Target, a RelE/ParE family toxin of a type II toxin-antitoxin system from Sphingobacteriaceae: MAQRLIISSAAFDDFDRIIAFNNNRNHSEIYSKKIIKGLFDRFKKLAQNPRLGLRTSQANIYLLIWTDFYIYYKYTDQHSDIIIINVFHQKENI

Starting nanobody: DVQLQESGGGLVQAGGSLRLSCAASGSINDLNRWGWWRQAPGKEREFVARIDSDGSTKLADSVKGRFTISIDSAENTLALQMNRLKPEDTAVYYCFAIEEGVYWGQGTQVTVSS

The predicted pose of the binder on its target:
Amino acid sequence: MAQRLIISSAAFDDFDRIIAFNNNRNHSEIYSKKIIKGLFDRFKKLAQNPRLGLRTSQANIYLLIWTDFYIYYKYTDQHSDIIIINVFHQKENI
Amino acid sequence: DVQLQESGGGLVQAGGSLRLSCAASGSINDLNRWGWWRQAPGKEREFVARIDSDGSTKLADSVKGRFTISIDSAENTLALQMNRLKPEDTAVYYCFAIEEGVYWGQGTQVTVSS
Repeated sequence: MAQRLIISSAAFDDFDRIIAFNNNRNHSEIYSKKIIKGLFDRFKKLAQNPRLGLRTSQANIYLLIWTDFYIYYKYTDQHSDIIIINVFHQKENI
Repeated sequence: DVQLQESGGGLVQAGGSLRLSCAASGSINDLNRWGWWRQAPGKEREFVARIDSDGSTKLADSVKGRFTISIDSAENTLALQMNRLKPEDTAVYYCFAIEEGVYWGQGTQVTVSS
């Protein structure tokens, strides 16, 4: 179980982009609210089970796939914080 | 859920100042990001300013040096001090917050006449 869930500034910038894109495209806040709430629900799952994601080639960096979104996060056993690094839509995935 | 209510909008001459306020329900310590976006008629909503839970702030380039963002913890409010207003600052200003979701106020109109 993680000690803290930390959302990086870069991840919040990703949220802003996702919110703005969907609000402008749909002329409505409904879908972006659903997406952001869903992402936070997944972050809570990660706090309960930090190794839920797939290991990446970079040490201590994991990938959780949820719907069309790729969630990159950092976790170490030593400090047990979950750090959300970035969130990308599947079509934007690196 | 967080409820947000803006106030302080109005009509002002170019070069003037306005102070917007946003009252939040519940504890502001739970907010991860709190800030302002604006939307002019026929344009997309654009970022204005934010303050994050670590106290860091960011302002859009178009308002740097003219706008200041701050939190009044005693009143549980977010403020946007807008100085040296220009006609291009005319827009509906929306308070927004991120907690365990995204929340918006209903908006307050700011009109800057020349």

The site is mostly helical. It offers a hydrophobic patch (target Phe12, Phe15, Ile19, Ile36 and Phe40) beside the acidic Asp13 and Asp16. All structures and binding outcomes here are computed rather than measured. Numbering is sequential along each chain, not by an antibody scheme. Each variant is compared with the template, the best design so far.

With serine in place of Val102 in CDR3, the binder appears to bind far less tightly. Valine rests against target Ile19, Lys33 and Ile36, whereas the variant has no reliable pose. A small polar side chain probably covers this greasy surface poorly.

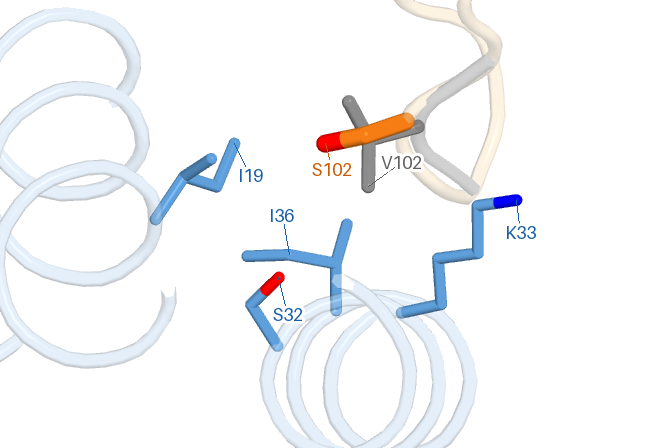
Serine in place of Val102, overlaid on the template's pose near target Ile19, Lys33 and Ile36, with the old side chain gray, the new orange and the target's residues blue. In every panel, a dashed line is a polar contact in that particular model; a bond that most other predictions lack is treated as absent in the text.

With serine in place of Asp30 and Glu99, phenylalanine in place of Asn32 and alanine in place of Arg33, the modelled interface is about as stable as before. Phe32 extends asparagine's contact with target Phe12 to Leu5, Ile7 and Phe40. Ala33 still touches Phe12 but loses arginine's salt bridges to target Asp13 and Asp16, while binder Lys58 now meets Asp13. The serines contribute little contact. Gains and losses may cancel, and the template stays.

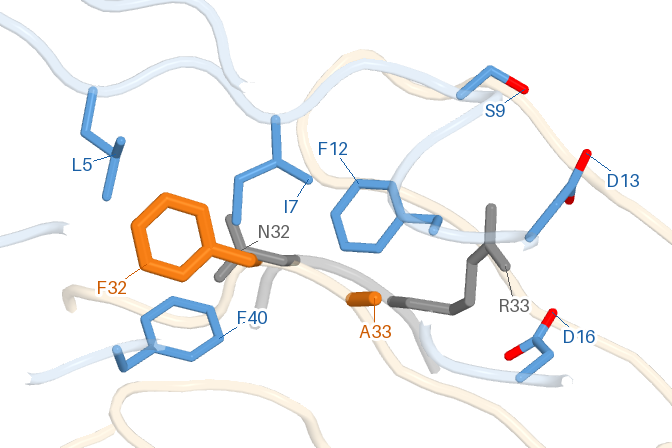
Phenylalanine in place of Asn32 and alanine in place of Arg33, near target Ile7, Phe12, Asp13 and Asp16.

Lysine in place of Arg33, isoleucine in place of Phe96 and Glu99, and aspartate in place of Gly101 are together predicted to be far worse. No dependable pose emerges. Of the original residues only Arg33 makes substantial contact, but no single swap can be blamed.

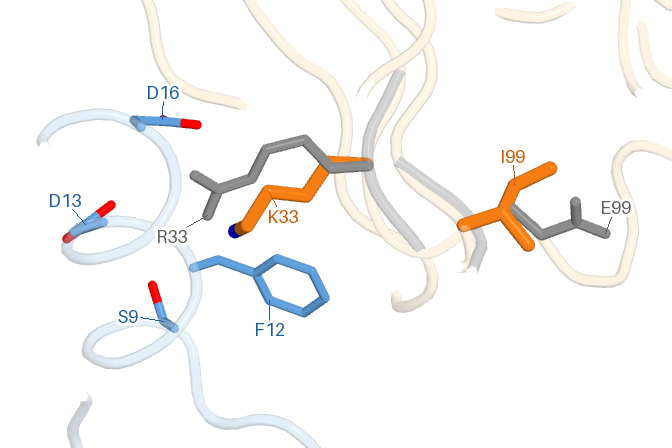
Lysine in place of Arg33 and isoleucine in place of Glu99, overlaid on the template's pose near target Phe12, Asp13 and Asp16.

Once glycine replaces Asp52, leucine Phe96, aspartate Gly101 and isoleucine Val102, predicted binding becomes weaker. The pose is uncertain. The first three positions only graze the target in the template and isoleucine keeps valine's hydrophobic character, so the contacts do not explain the loss.

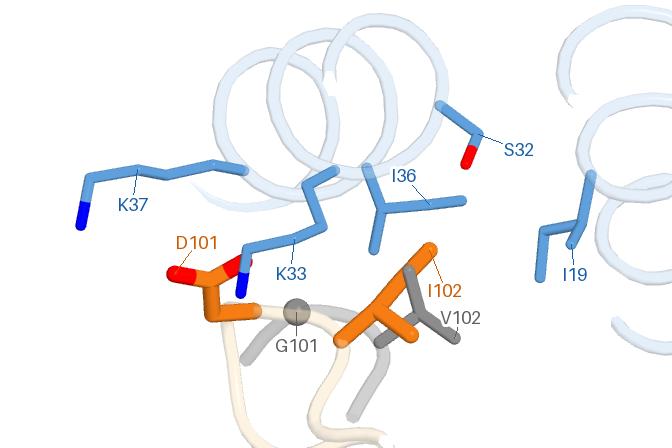
Isoleucine in place of Val102 and aspartate in place of Gly101, near target Ile19, Ile36 and Lys37.

With isoleucine in place of Trp34 in CDR1, the binder roughly matches the template in the predictions. Neither side chain makes lasting contact with the target, which probably explains the indifference. The swap is not kept.

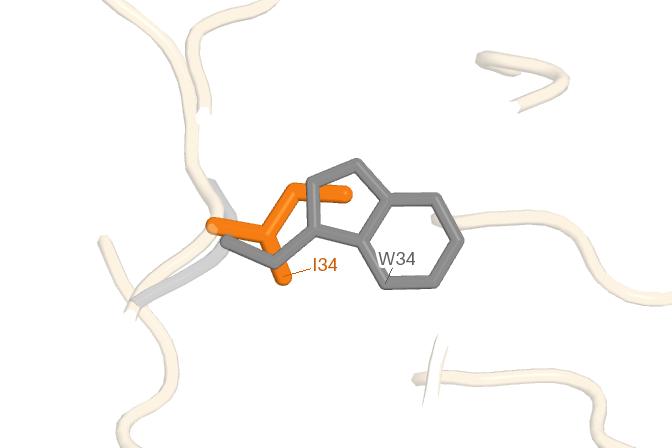
Isoleucine in place of Trp34, with no target residue close enough to draw.

With glutamate in place of Arg33 and Gly101, aspartate in place of Glu100 and leucine in place of Val102, the binder appears to bind far less tightly. It finds no convincing pose. Glu33 would put negative charge beside target Asp13 and Asp16, and the shorter Asp100 might miss glutamate's salt bridge to target Lys44, though neither effect is isolated.

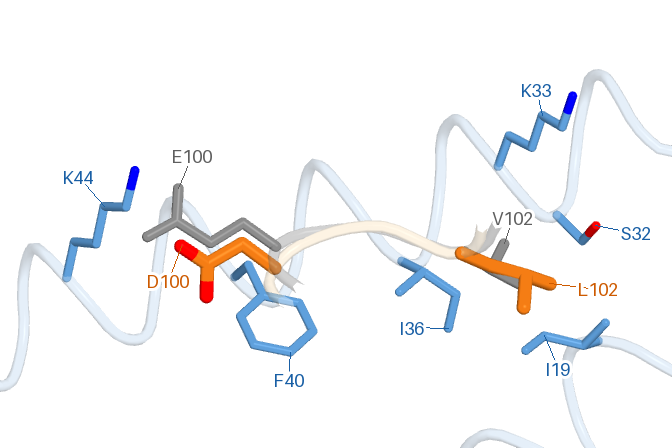
Leucine in place of Val102 and aspartate in place of Glu100, overlaid on the template's pose near target Ile19, Ile36, Phe40 and Lys44.

With serine in place of Arg33 in CDR1, the interface is predicted to be less stable. Arginine lies against target Phe12, hydrogen-bonds to its backbone and pairs with Asp13 and Asp16. The variant has no settled pose, so it is unclear which of these contacts is missed.

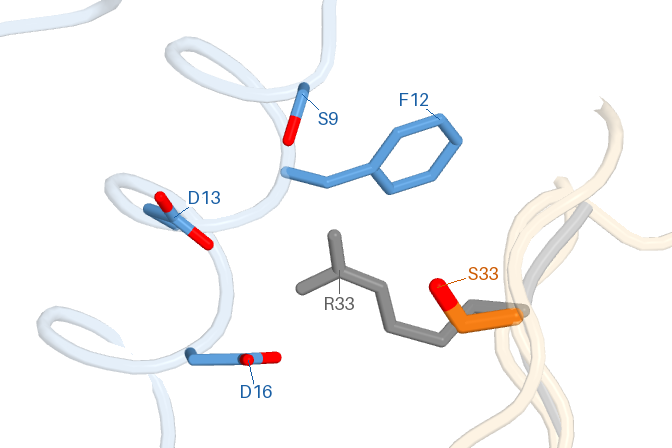
Serine in place of Arg33, overlaid on the template's pose near target Phe12, Asp13 and Asp16.

Tyrosine in place of Ile98 in CDR3 is computed to be far better. Isoleucine touches target Phe12, Phe15 and Phe40. Tyrosine keeps these, reaches Ile19 and Ile36, and hydrogen-bonds to both the side chain and the backbone of Asp16. Its ring probably fills the hydrophobic patch more fully while its hydroxyl suits the polar rim. Elsewhere, binder Arg33 and Asp52 gain hydrogen bonds to target Ser9, while binder Glu44 loses its bond to target Asn24 and binder Trp104 leaves target Glu29. This variant becomes the template.

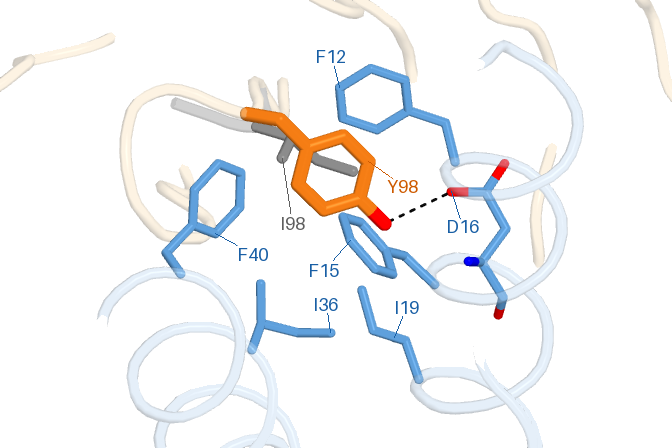
Tyrosine in place of Ile98, among target Phe12, Phe15, Asp16, Ile19, Ile36 and Phe40.

Once lysine is introduced in place of Val102, the nanobody is expected to be a much weaker binder. No reliable pose remains. Lysine would bring a charge to target Ile19 and Ile36, next to the like-charged Lys33. As with serine, the result suggests this position needs a nonpolar side chain.

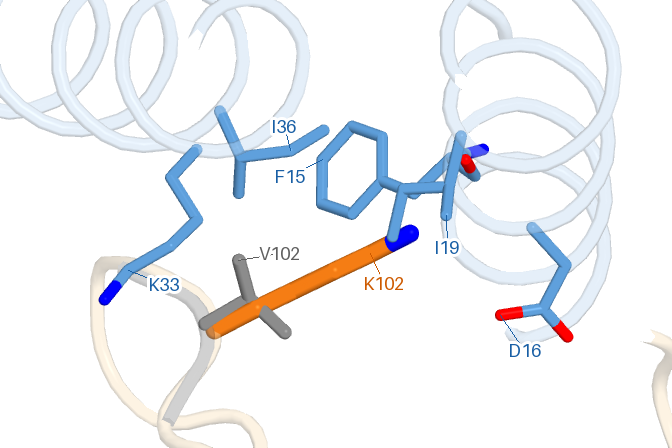
Lysine in place of Val102, overlaid on the template's pose near target Ile19, Lys33 and Ile36.

With leucine in place of Arg50 in CDR2, the binder falls far short of the template in the predictions. Its placement becomes uncertain. Arginine forms a salt bridge with target Asp13 that leucine cannot make, so this acidic spot likely needs its charged partner.

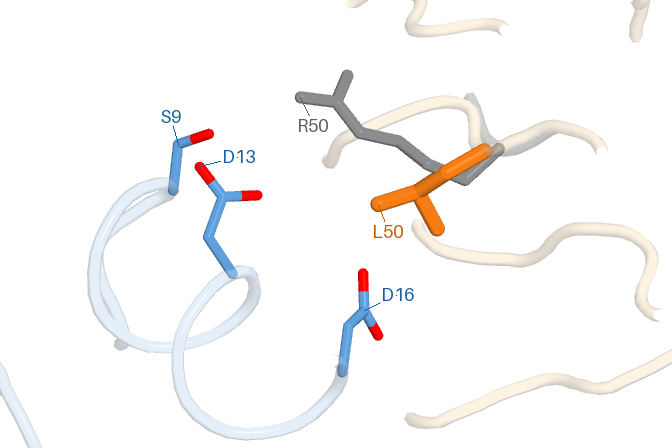
Leucine in place of Arg50, overlaid on the template's pose near target Ser9, Asp13 and Asp16.

With valine in place of Arg33, the binder appears to bind far less tightly. It has no dependable pose. Valine cannot reproduce arginine's side-chain bonds to target Ser9, Asp13 and Asp16, and its branched shape may also sit awkwardly against Phe12.

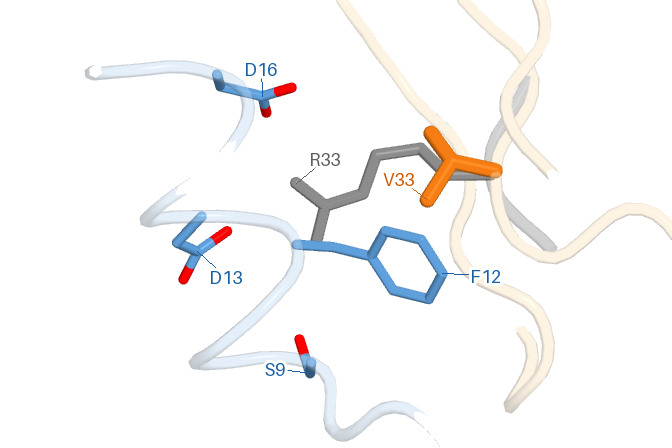
Valine in place of Arg33, overlaid on the template's pose near target Ser9, Phe12, Asp13 and Asp16.

With alanine in place of Arg33, the modelled interface is more stable. Alanine keeps only the contact with target Phe12, but its neighbours compensate: binder Arg50 now touches Phe12 and forms a salt bridge with target Asp16, and binder Phe47 also meets Asp16. Arginine is therefore dispensable here, perhaps because a methyl group leaves room for Arg50. Valine is bulkier and serine, tried on the earlier template, more polar, but the contacts do not establish why they fare differently. Ala33 joins the template.

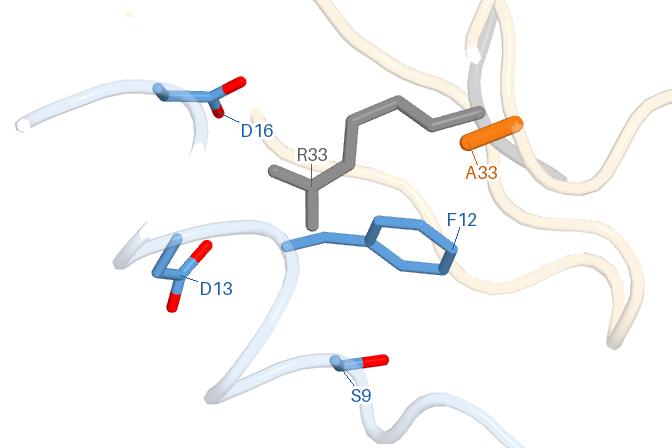
Alanine in place of Arg33, near target Ser9, Phe12, Asp13 and Asp16.

Methionine in place of Gly101 in CDR3 is predicted to be far worse. Glycine only brushes target Ile36, Lys37 and Phe40, and the variant has no convincing pose. There may be no room for a side chain, or the loop may need glycine's backbone flexibility.

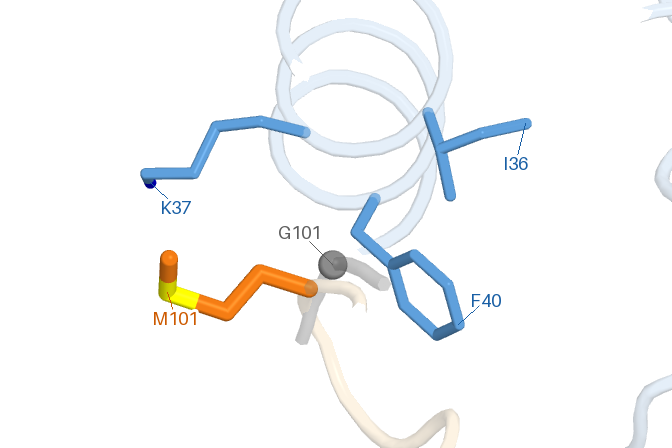
Methionine in place of Gly101, overlaid on the template's pose near target Ile36, Lys37 and Phe40.

Once isoleucine replaces Leu31, asparagine Asp54, tyrosine Glu99 and leucine Val102, predicted binding becomes tighter. Asp54 only skims target Ser9, whereas Asn54 hydrogen-bonds to the backbone of target Ile7, a residue that binder Asn32 now touches too. Leu102 retains valine's contacts with target Ile19, Lys33 and Ile36. Tyr99 grazes target Phe40, and Ile31 makes no lasting contact. The credit cannot be divided, and all four swaps enter the template.

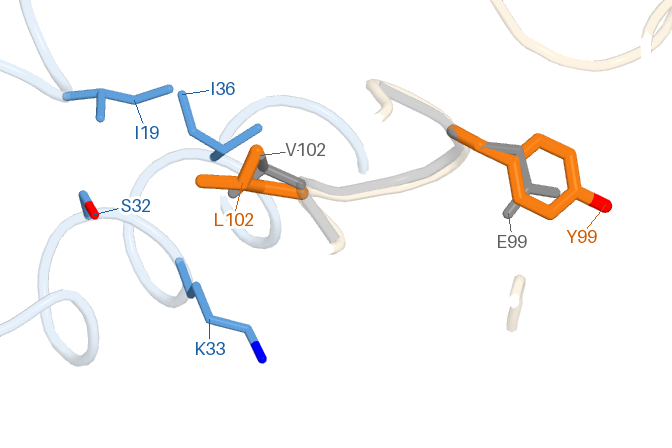
Leucine in place of Val102 and tyrosine in place of Glu99, with target Ile19, Lys33 and Ile36.

With phenylalanine in place of Gly101, the binder is computed to underperform the template by a wide margin. The ring leans on target Lys37, but binder Asn32 loses target Phe40 and binder Tyr98 loses its hydrogen bond to the backbone of target Asp16. Bulk here seems to disturb more valuable contacts, which fits the methionine result.

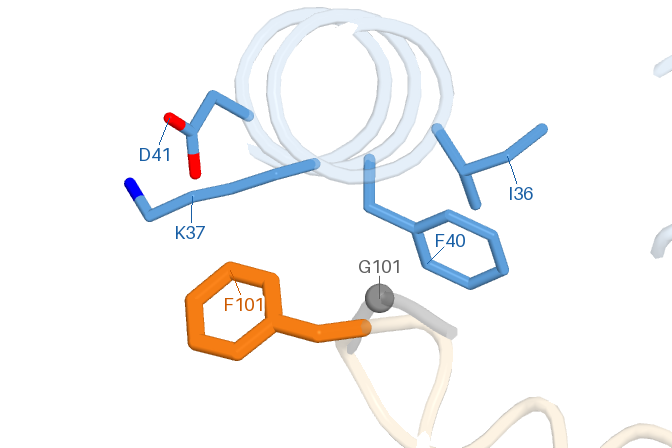
Phenylalanine in place of Gly101, near target Ile36, Lys37, Phe40 and Asp41.

With lysine in place of Tyr98, the binder appears to bind far less tightly. No settled pose is found. Lysine could in principle pair with target Asp16, but it probably brings a charge into the hydrophobic patch without replacing the ring's packing.

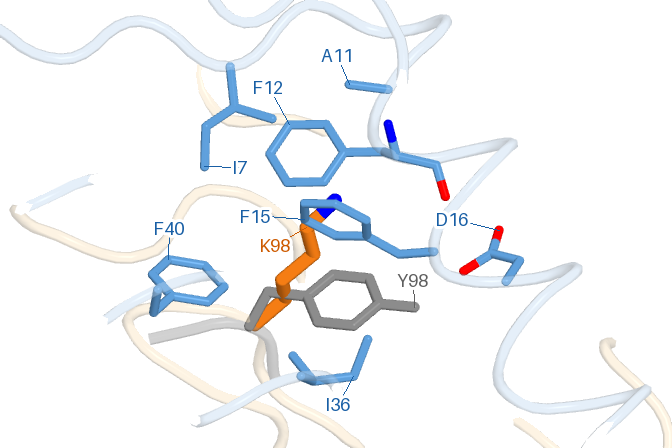
Lysine in place of Tyr98, overlaid on the template's pose near target Phe12, Phe15, Asp16 and Phe40.

With isoleucine back in place of Tyr98, the interface is predicted to be less stable. Isoleucine holds target Phe12, Phe15 and Phe40 but gives up Ile19, Ile36 and the hydrogen bonds to Asp16. Being hydrophobic seems to meet only part of this position's needs, and tyrosine stays.

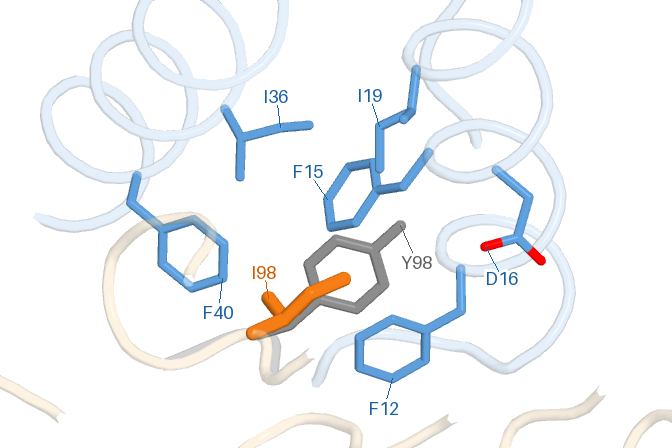
Isoleucine in place of Tyr98, among target Phe12, Phe15, Asp16, Ile19, Ile36 and Phe40.

The best design carries Ile31, Ala33, Asn54, Tyr98, Tyr99 and Leu102. It is predicted to bind far better than the starting nanobody, with a confidently modelled interface.

Final sequence: DVQLQESGGGLVQAGGSLRLSCAASGSINDINAWGWWRQAPGKEREFVARIDSNGSTKLADSVKGRFTISIDSAENTLALQMNRLKPEDTAVYYCFAYYEGLYWGQGTQVTVSS

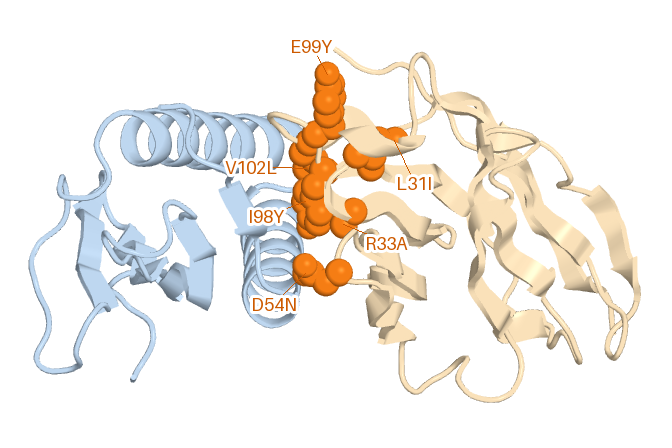
The whole final complex, with the target pale blue, the binder pale orange and side chains that differ from the start as orange spheres.

Against this target, the predictions favor tyrosine at binder position 98, covering the hydrophobic patch and hydrogen-bonding to target Asp16. They favor valine or leucine at 102 against target Ile19 and Ile36, glycine at 101, and arginine at 50 facing target Asp13 and Asp16. With Tyr98 present, alanine at 33 is preferred to arginine beside target Phe12. Asn54 adds a bond to the target backbone, though its own worth is untested. They disfavor lysine or isoleucine at 98, serine or lysine at 102, bulk at 101, leucine at 50, and serine or valine at 33.